# Minibinder substitutions against a putative HTH-type transcriptional regulator

A loop proline stood out at this binding site, its ring surrounded by side chains from the β-sheet of a 92-residue minibinder. It belonged to the target, a putative helix-turn-helix (HTH) transcriptional regulator from Pseudomonadota.

Target sequence: MRRTCLKNAKCPVARSLDTVGDWWTLLIVRDALKGACRFGEFQKSLGLAKNILSARLRTMVENGILELQPAADGSPHNEYHLTASGAQLQLVLVALRQWGERNLFEQGEPMMVMLDKESGQPVQRLQLTSQDGRMLTPADVHVKEGAANAPLKKSKQTRARQAR

Starting binder: NIFEKFRDFEFKSSYVEADGDELAVMYQFSDGDLLTIEAYAYDDDDYDDDYDDYNSFDNYDTFFAYYFKDGKLQESYDLTLDQLKELLAVLN

Backbone model:
Amino acid sequence: MRRTCLKNAKCPVARSLDTVGDWWTLLIVRDALKGACRFGEFQKSLGLAKNILSARLRTMVENGILELQPAADGSPHNEYHLTASGAQLQLVLVALRQWGERNLFEQGEPMMVMLDKESGQPVQRLQLTSQDGRMLTPADVHVKEGAANAPLKKSKQTRARQAR
Amino acid sequence: NIFEKFRDFEFKSSYVEADGDELAVMYQFSDGDLLTIEAYAYDDDDYDDDYDDYNSFDNYDTFFAYYFKDGKLQESYDLTLDQLKELLAVLN
Repeated sequence: MRRTCLKNAKCPVARSLDTVGDWWTLLIVRDALKGACRFGEFQKSLGLAKNILSARLRTMVENGILELQPAADGSPHNEYHLTASGAQLQLVLVALRQWGERNLFEQGEPMMVMLDKESGQPVQRLQLTSQDGRMLTPADVHVKEGAANAPLKKSKQTRARQAR
Repeated sequence: NIFEKFRDFEFKSSYVEADGDELAVMYQFSDGDLLTIEAYAYDDDDYDDDYDDYNSFDNYDTFFAYYFKDGKLQESYDLTLDQLKELLAVLN
């Protein structure tokens, strides 16, 4: 997986793995999505050596996944919060969770489940669909080189209209 | 001497919290300026109990400092112990 630096790869999956390709990064994002925001909370959940966790959290801030903020309650413990970019990893984690649920648990084995807070029901299985709503399989897609979606990076329509 | 700008900041208050193997310090200044310092202890296997200096940060091996203006991170520092001592000297 990390044979070389992937940050310049044309494949978006390969480039993403340069940023999130160690399993600590995605596990920290999982905990942040559940509301963890302080160093001690991540350490208790993950059990990493303190200097390793601190360096990982700093890298995630440098990469724009987390933002470091002073605590709103005046505590000297700063808080790590997901950025908009970091929060978009939720669907990546849901896909990974659903793959694990189907392939890595025995019948009846205890498992942590993800529930919709409003309904109390499990979240729906992720599906790949075409622009016109058809369900797609791997055989229904192909990948080719194209131009990067630069307007998407800077043209989230609300931000562009408000900033300009 | 990259810390000299903090010497001119008008000090208002500070807080210190220790939580297990970590120490956090917050310096509040006028005009929305805030400096925080985080120190993390040695791994238990590597620490000698005979060194017991509560006020020198010698019990810690990892140090970060963060400068915020109006809640927005402006600068972050990976500090050696000597650099931490330089910073603290400016803040005194």

All structures and effects described here came from computation, with no experimental measurement. Each step was compared with the parent sequence, meaning the best design up to that point.

## Step 1: E17N, M26Q and Y40V

Binder Glu17 had hydrogen-bonded to target Ser75 and His77, while Met26 lay against target Pro76 and Tyr40 against target Phe39. With E17N, M26Q and Y40V, the design ranked worse. No reliable binding pose emerged, so the contacts could not show whether the shortened side chains or the polar glutamine mattered more.

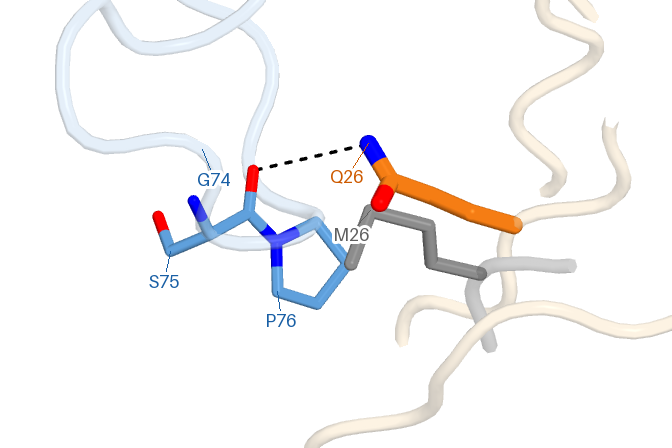
M26Q beside target Gly74, Ser75 and Pro76, with the old side chain in gray, the new one in orange and target residues in blue. The close-ups each come from a single predicted structure, whose polar contacts are dashed; only those that persist from model to model count as bonds in the text.

## Step 2: L34E and Y40R

L34E and Y40R put charges where binder Leu34 had met target Pro70 and binder Tyr40 had met target Phe39. The variant ranked far worse and could not be placed on the target with confidence. Charged groups are costly to bury, which may have made them poor partners for these nonpolar rings.

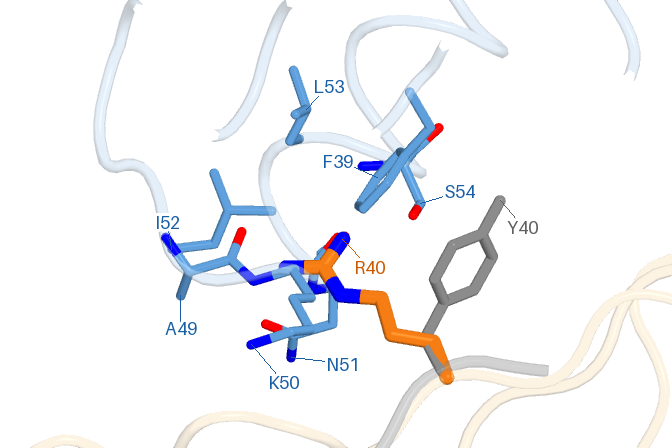
Y40R, laid onto the parent's pose, with target Phe39 and the stretch from Ala49 to Ser54.

## Step 3: V25W, Y40S and F64H

V25W enlarged a binder residue that had only grazed target Pro76. Y40S removed the ring beside target Phe39, and F64H altered the one resting on target Ser54 and Arg58. Together they ranked worse, and the pose was uncertain. Lost aromatic packing was a plausible cause, although the bulky tryptophan could also have disturbed the sheet.

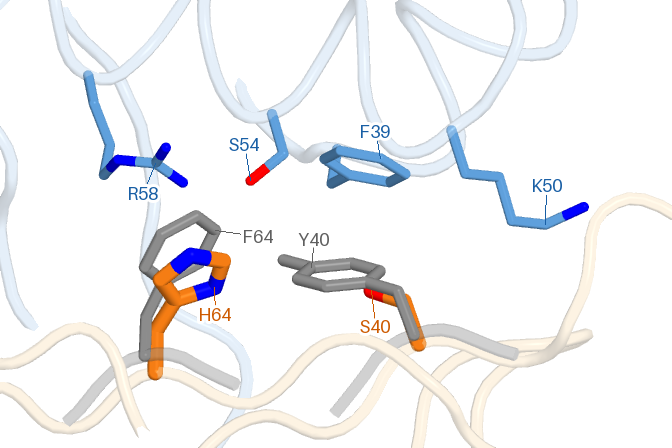
F64H and Y40S with target Phe39, Lys50, Ser54 and Arg58.

## Step 4: D43V and F64T

Binder Asp43 had sat at the fringe of target Ala49 and Lys50, and binder Phe64 had covered target Ser54 and Arg58. The pair D43V and F64T ranked worse, leaving no dependable model of the complex. Threonine may have been too small to replace the phenyl ring, but its effect could not be separated from the loss of the acid.

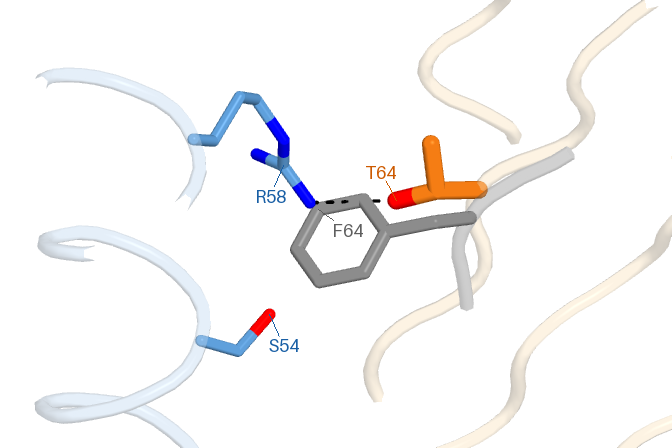
F64T with target Ser54 and Arg58.

## Step 5: D21E and D43H

D21E lengthened a binder acid that had formed a salt bridge with target Lys50, and D43H replaced the aspartate bordering target Ala49 and Lys50. The ranking was essentially unchanged, and the starting design remained the parent sequence.

Glu21 only brushed the lysine, His43 found no lasting partner, and binder Glu17 lost its hydrogen bond to target Ser75. This suggested that neither that bond nor the salt bridge was essential here.

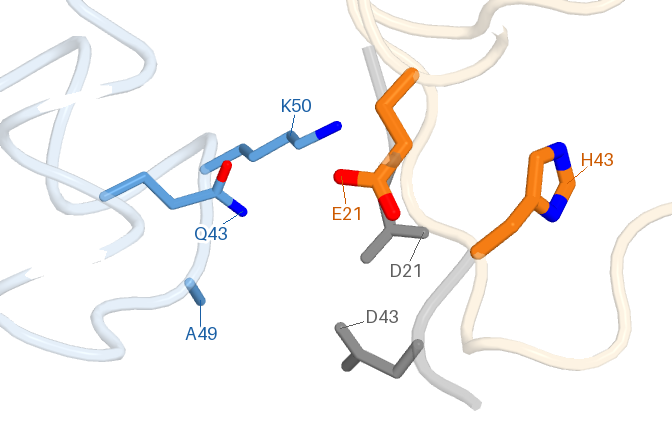
D21E and D43H with target Gln43, Ala49 and Lys50.

## Step 6: D48Y and Y66H

Binder Asp48 had made no consistent contact with the target, whereas Tyr66 had leaned on target Leu68. With D48Y and Y66H, the design ranked better, and both substitutions were carried forward.

His66 still lay against the leucine, so a smaller ring apparently sufficed there. Tyr48 stayed out of the interface, and binder Glu17 lost its packing against target His77. These contacts did not explain the gain.

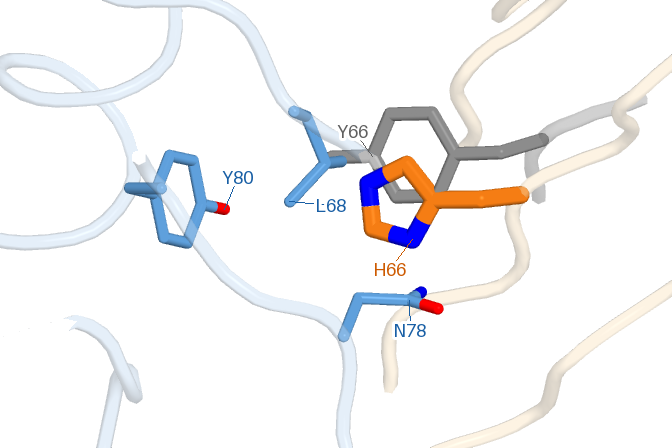
Y66H with target Leu68, Asn78 and Tyr80.

## Step 7: G71D and L73R

G71D added an acid to a binder loop that had skimmed target Pro70, and L73R replaced a leucine in contact with target Leu68. The result ranked far worse than the parent sequence and had no well-defined pose. Arginine may have spoiled a hydrophobic contact, or the loop may have needed the backbone freedom of glycine.

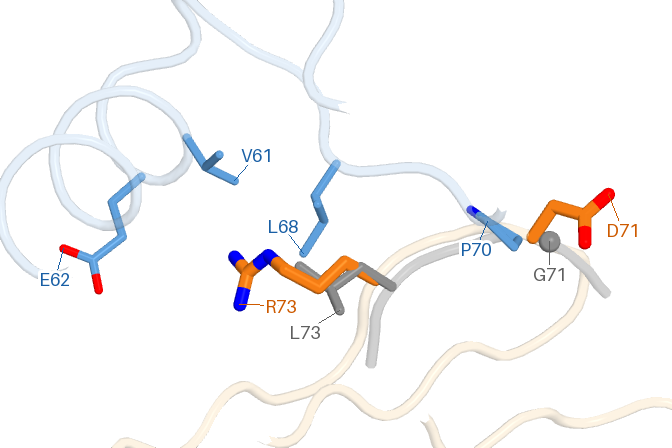
L73R and G71D with target Val61, Glu62, Leu68 and Pro70.

## Step 8: F29N, S30A and F68W

Binder Phe68 had nestled among target Leu68, Gln69, Pro70 and Asn78, while binder Phe29 and Ser30 had no regular partners on the target. Combining F29N, S30A and F68W gave a design that ranked far worse.

Trp68 kept the same neighbors and added a hydrogen bond to target Asn78, as did binder His66. Binder Glu17, however, lost contacts with target Ser75 and Pro76. The mixed changes offered no clear explanation. The larger ring may have strained the fit, or Phe29 may have supported the binder's own fold.

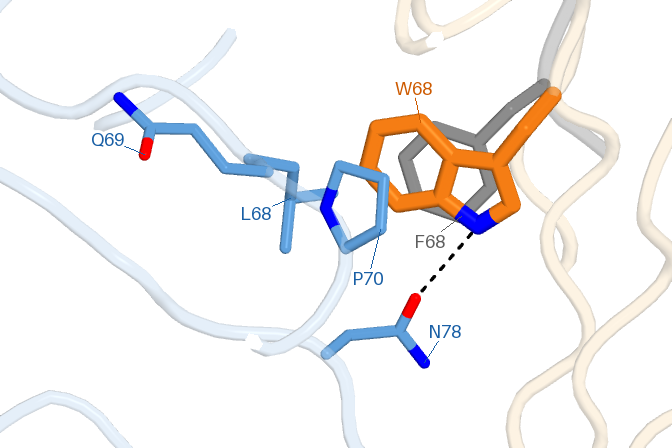
F68W with target Leu68, Gln69, Pro70 and Asn78.

## Step 9: Y40W and D78S

Y40W enlarged the binder ring that now lay against target Phe39 and Lys50. D78S removed an acid that had hydrogen-bonded to target Ser54 and paired with target Arg58. This design ranked worse.

Trp40 retained the tyrosine's partners and also reached target Gly40, but Ser78 scarcely met the arginine. The missing salt bridge was a likely cost, though a poorer fit of tryptophan could not be excluded.

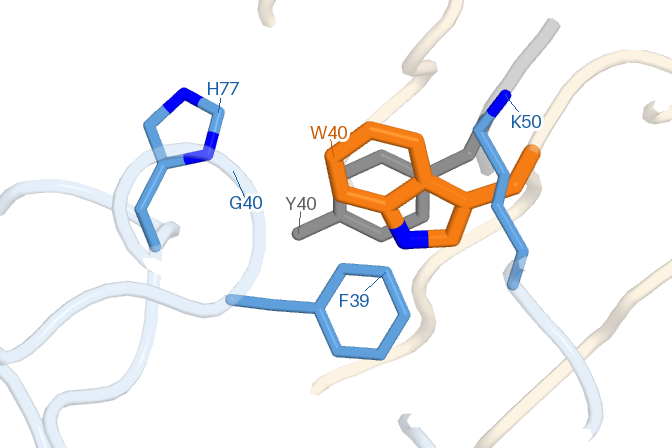
Y40W with target Phe39, Gly40, Lys50 and His77.

## Step 10: A41P and Y51E

The backbone of binder Ala41 had hydrogen-bonded to target Lys50, and Tyr51, in a binder helix, had no persistent target contact. A41P with Y51E ranked better and became the parent sequence.

Pro41 preserved the backbone bond, Glu51 remained unengaged, and binder Asp19 gained a salt bridge to target Arg38. Proline restricts backbone motion and may have steadied the loop carrying binder Tyr40, but neither substitution was tested alone.

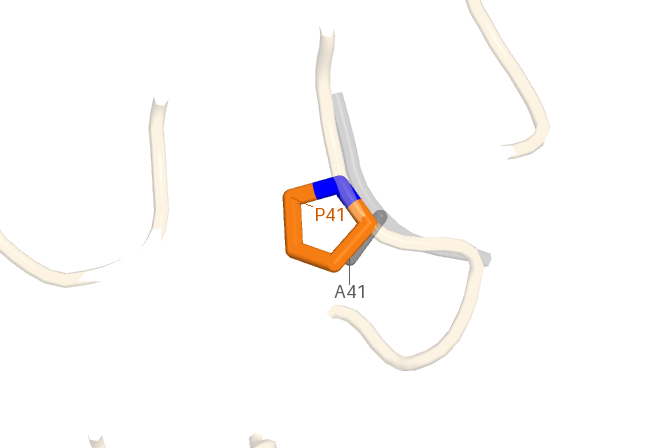
A41P, with no target residue near enough to be drawn.

## Step 11: S14P, Y15T and S56N

Y15T shortened a binder side chain that by now only grazed target Pro76, while S14P and S56N changed loop serines without stable target contacts. The variant ranked better, and all three substitutions entered the parent sequence.

The binder shifted, and Thr15 settled against target Pro76. Binder Glu17 traded its hydrogen bond to target Ser75 for one to His77, and the backbone of binder Gly20 bonded to target Lys50. Salt bridges to target Arg38 and Lys44 disappeared. Threonine suits β-strands and, with the adjacent proline, may have helped seat the sheet against the target loop.

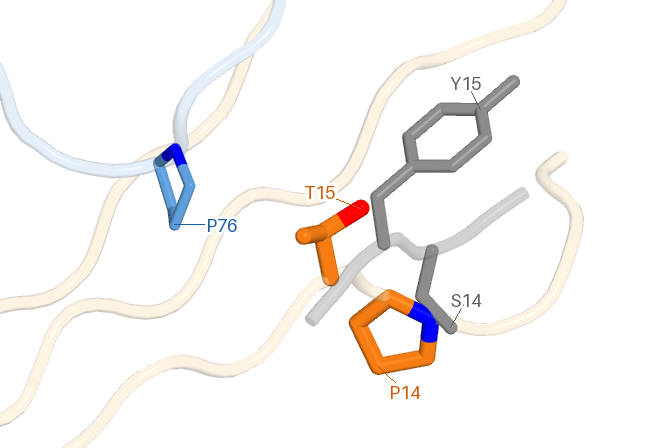
Y15T and S14P with target Pro76.

## Step 12: E22T, Y40V and F64E

Binder Glu22 had hydrogen-bonded to target His77, Tyr40 had spanned target Phe39, Lys50 and Ser54, and Phe64 had rested on target Arg58. After E22T, Y40V and F64E, the design ranked far worse.

Thr22 and Val40 hardly reached the target, and binder Asp43 lost its salt bridge to target Lys50. Glu64 did form a salt bridge with target Arg58, but this apparently could not offset the lost packing and bonds.

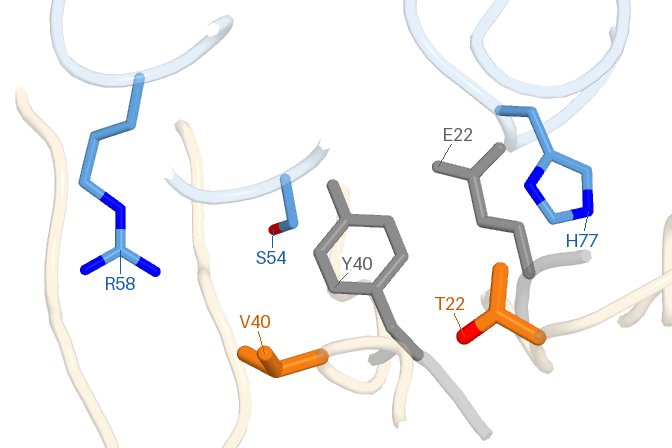
Y40V and E22T with target Ser54, Arg58 and His77, the old binder laid onto the new pose.

## Step 13: E17G, L34Y and Y40Q

E17G removed the binder side chain lying along target Pro76 and His77, and L34Y enlarged the one on target Pro70. Y40Q replaced the ring beside target Phe39, Lys50 and Ser54. The combination ranked far worse.

Tyr34 stayed on the proline, but Gly17 and Gln40 made only marginal contact, and binder Glu22 and Ala24 came away from target His77. Loosening two parts of the interface at once probably accounted for the drop.

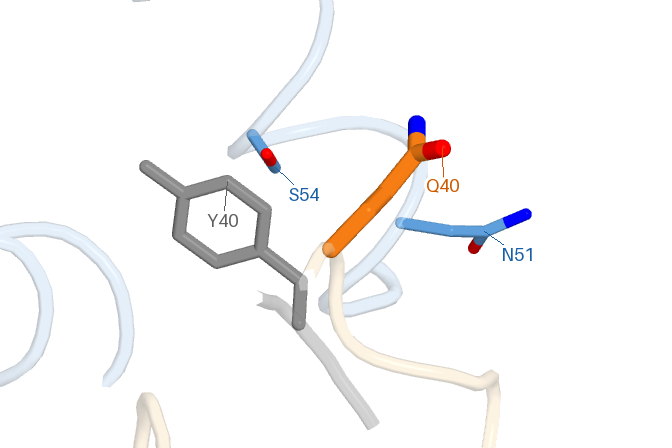
Y40Q with target Asn51 and Ser54, the old binder laid onto the new pose.

## Step 14: F68R and G71V

Binder Phe68 had occupied the patch formed by target Leu68, Gln69, Pro70 and Asn78, with binder Gly71 at the proline's edge. F68R and G71V ranked far worse, and no trustworthy pose was found. Like tryptophan earlier, arginine may have fitted this patch less well than phenylalanine. Alternatively, the binder loop may again have suffered from losing its glycine.

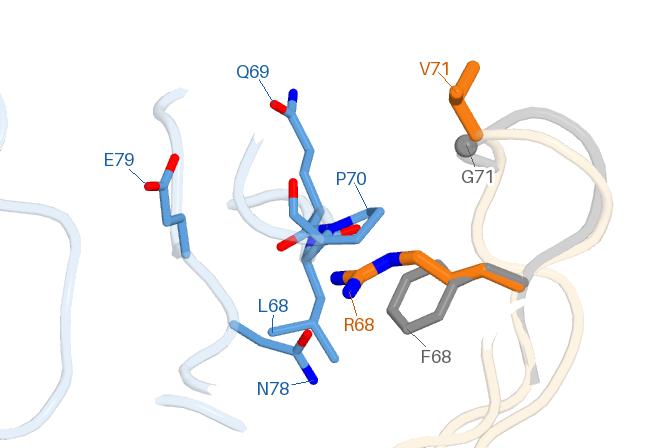
F68R and G71V, laid onto the parent's pose, with target Leu68, Gln69, Pro70, Asn78 and Glu79.

## Step 15: V25W, Y40S and D43W

V25W and Y40S returned, this time with D43W. Binder Val25 had brushed target Pro76, and Tyr40 had covered target Phe39, Lys50 and Ser54. Binder Asp43 now lay against target Ala49 and held Lys50 through a salt bridge and a hydrogen bond to its backbone. The variant ranked far worse.

The pose moved, and the new side chains made only glancing contact. Binder Gly20 also lost its bond to target Lys50, so dismantling the lysine's surroundings was a likely cause.

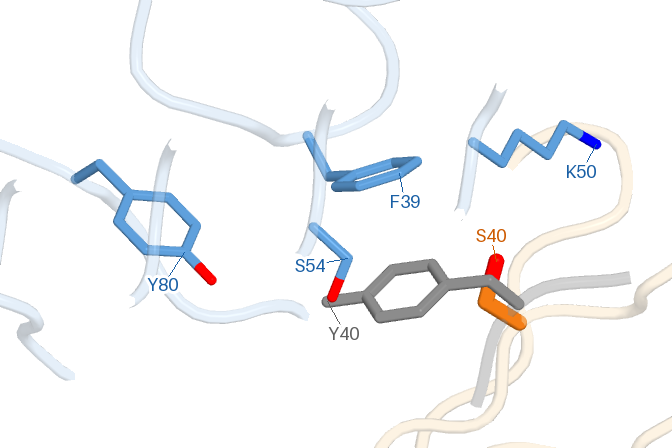
Y40S with target Phe39, Lys50, Ser54 and Tyr80.

## Step 16: Y40H and F64Q

Y40H and F64Q put smaller, more polar groups in place of the binder rings that had covered target Phe39, Lys50, Ser54 and Arg58. The design ranked far worse than the parent sequence.

His40 still met target Phe39 and Ser54 but not Lys50, which also lost its bond to binder Gly20. Gln64 hydrogen-bonded to target Ser54 instead of lying on Arg58. A new polar contact again seemed a poor exchange for broad aromatic packing.

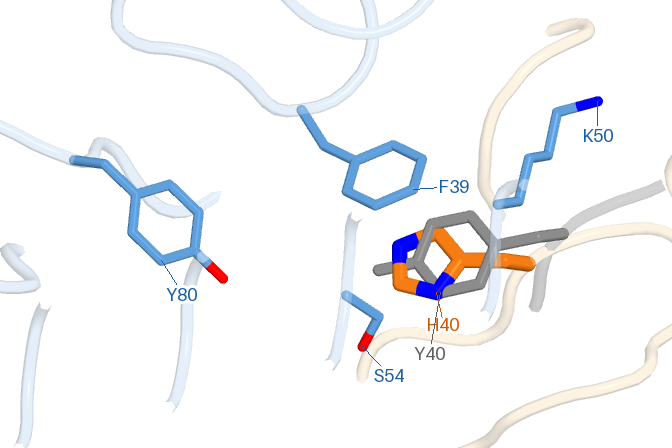
Y40H with target Phe39, Lys50, Ser54 and Tyr80.

## The resulting design: S14P, Y15T, A41P, D48Y, Y51E, S56N and Y66H

The best design was the one from step 11, which also carried the substitutions from steps 6 and 10. It ranked far better than the start, and its interface was predicted with confidence.

Final binder: NIFEKFRDFEFKSPTVEADGDELAVMYQFSDGDLLTIEAYPYDDDDYYDDEDDYNNFDNYDTFFAHYFKDGKLQESYDLTLDQLKELLAVLN

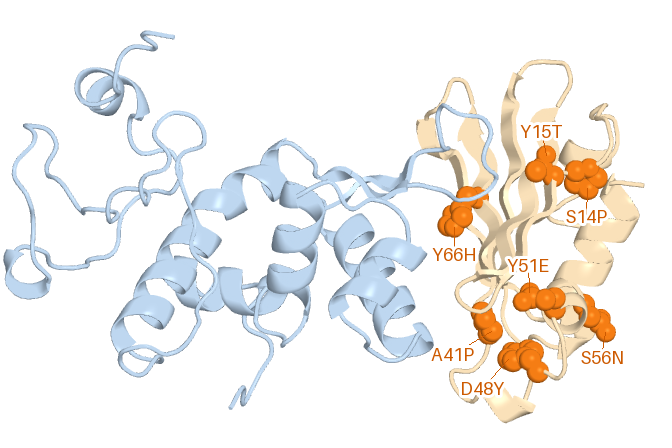
The whole final complex, with the target in pale blue, the binder in pale orange and side chains that differ from the start as orange spheres.

## What the predictions favored

The predictions favored aromatic side chains at the main packing sites: binder Tyr40 on target Phe39, Lys50 and Ser54, binder Phe64 on target Arg58, and binder Phe68 between target Leu68, Pro70 and Asn78. Every variant that replaced one of them ranked worse or far worse, although each also carried other substitutions.

Around these rings, the preferred design met the target's basic residues with acids, pairing binder Asp43 with Lys50 and binder Asp78 with Arg58. Binder Thr15, Ala24 and Met26 enclosed target Pro76, while binder Glu17 and Glu22 hydrogen-bonded to target His77 and binder Thr36 to target Asn78. Binder Leu34 and His66 supplied packing on target Pro70 and Leu68, respectively. Loop prolines at binder positions 14 and 41 accompanied gains, possibly by stiffening the backbone.

The predictions argued against shrinking or charging the three aromatic residues, putting charges at binder Leu34 or Leu73, and replacing binder Gly71. They favored keeping well-fitted nonpolar surface over trading it for an extra hydrogen bond or salt bridge.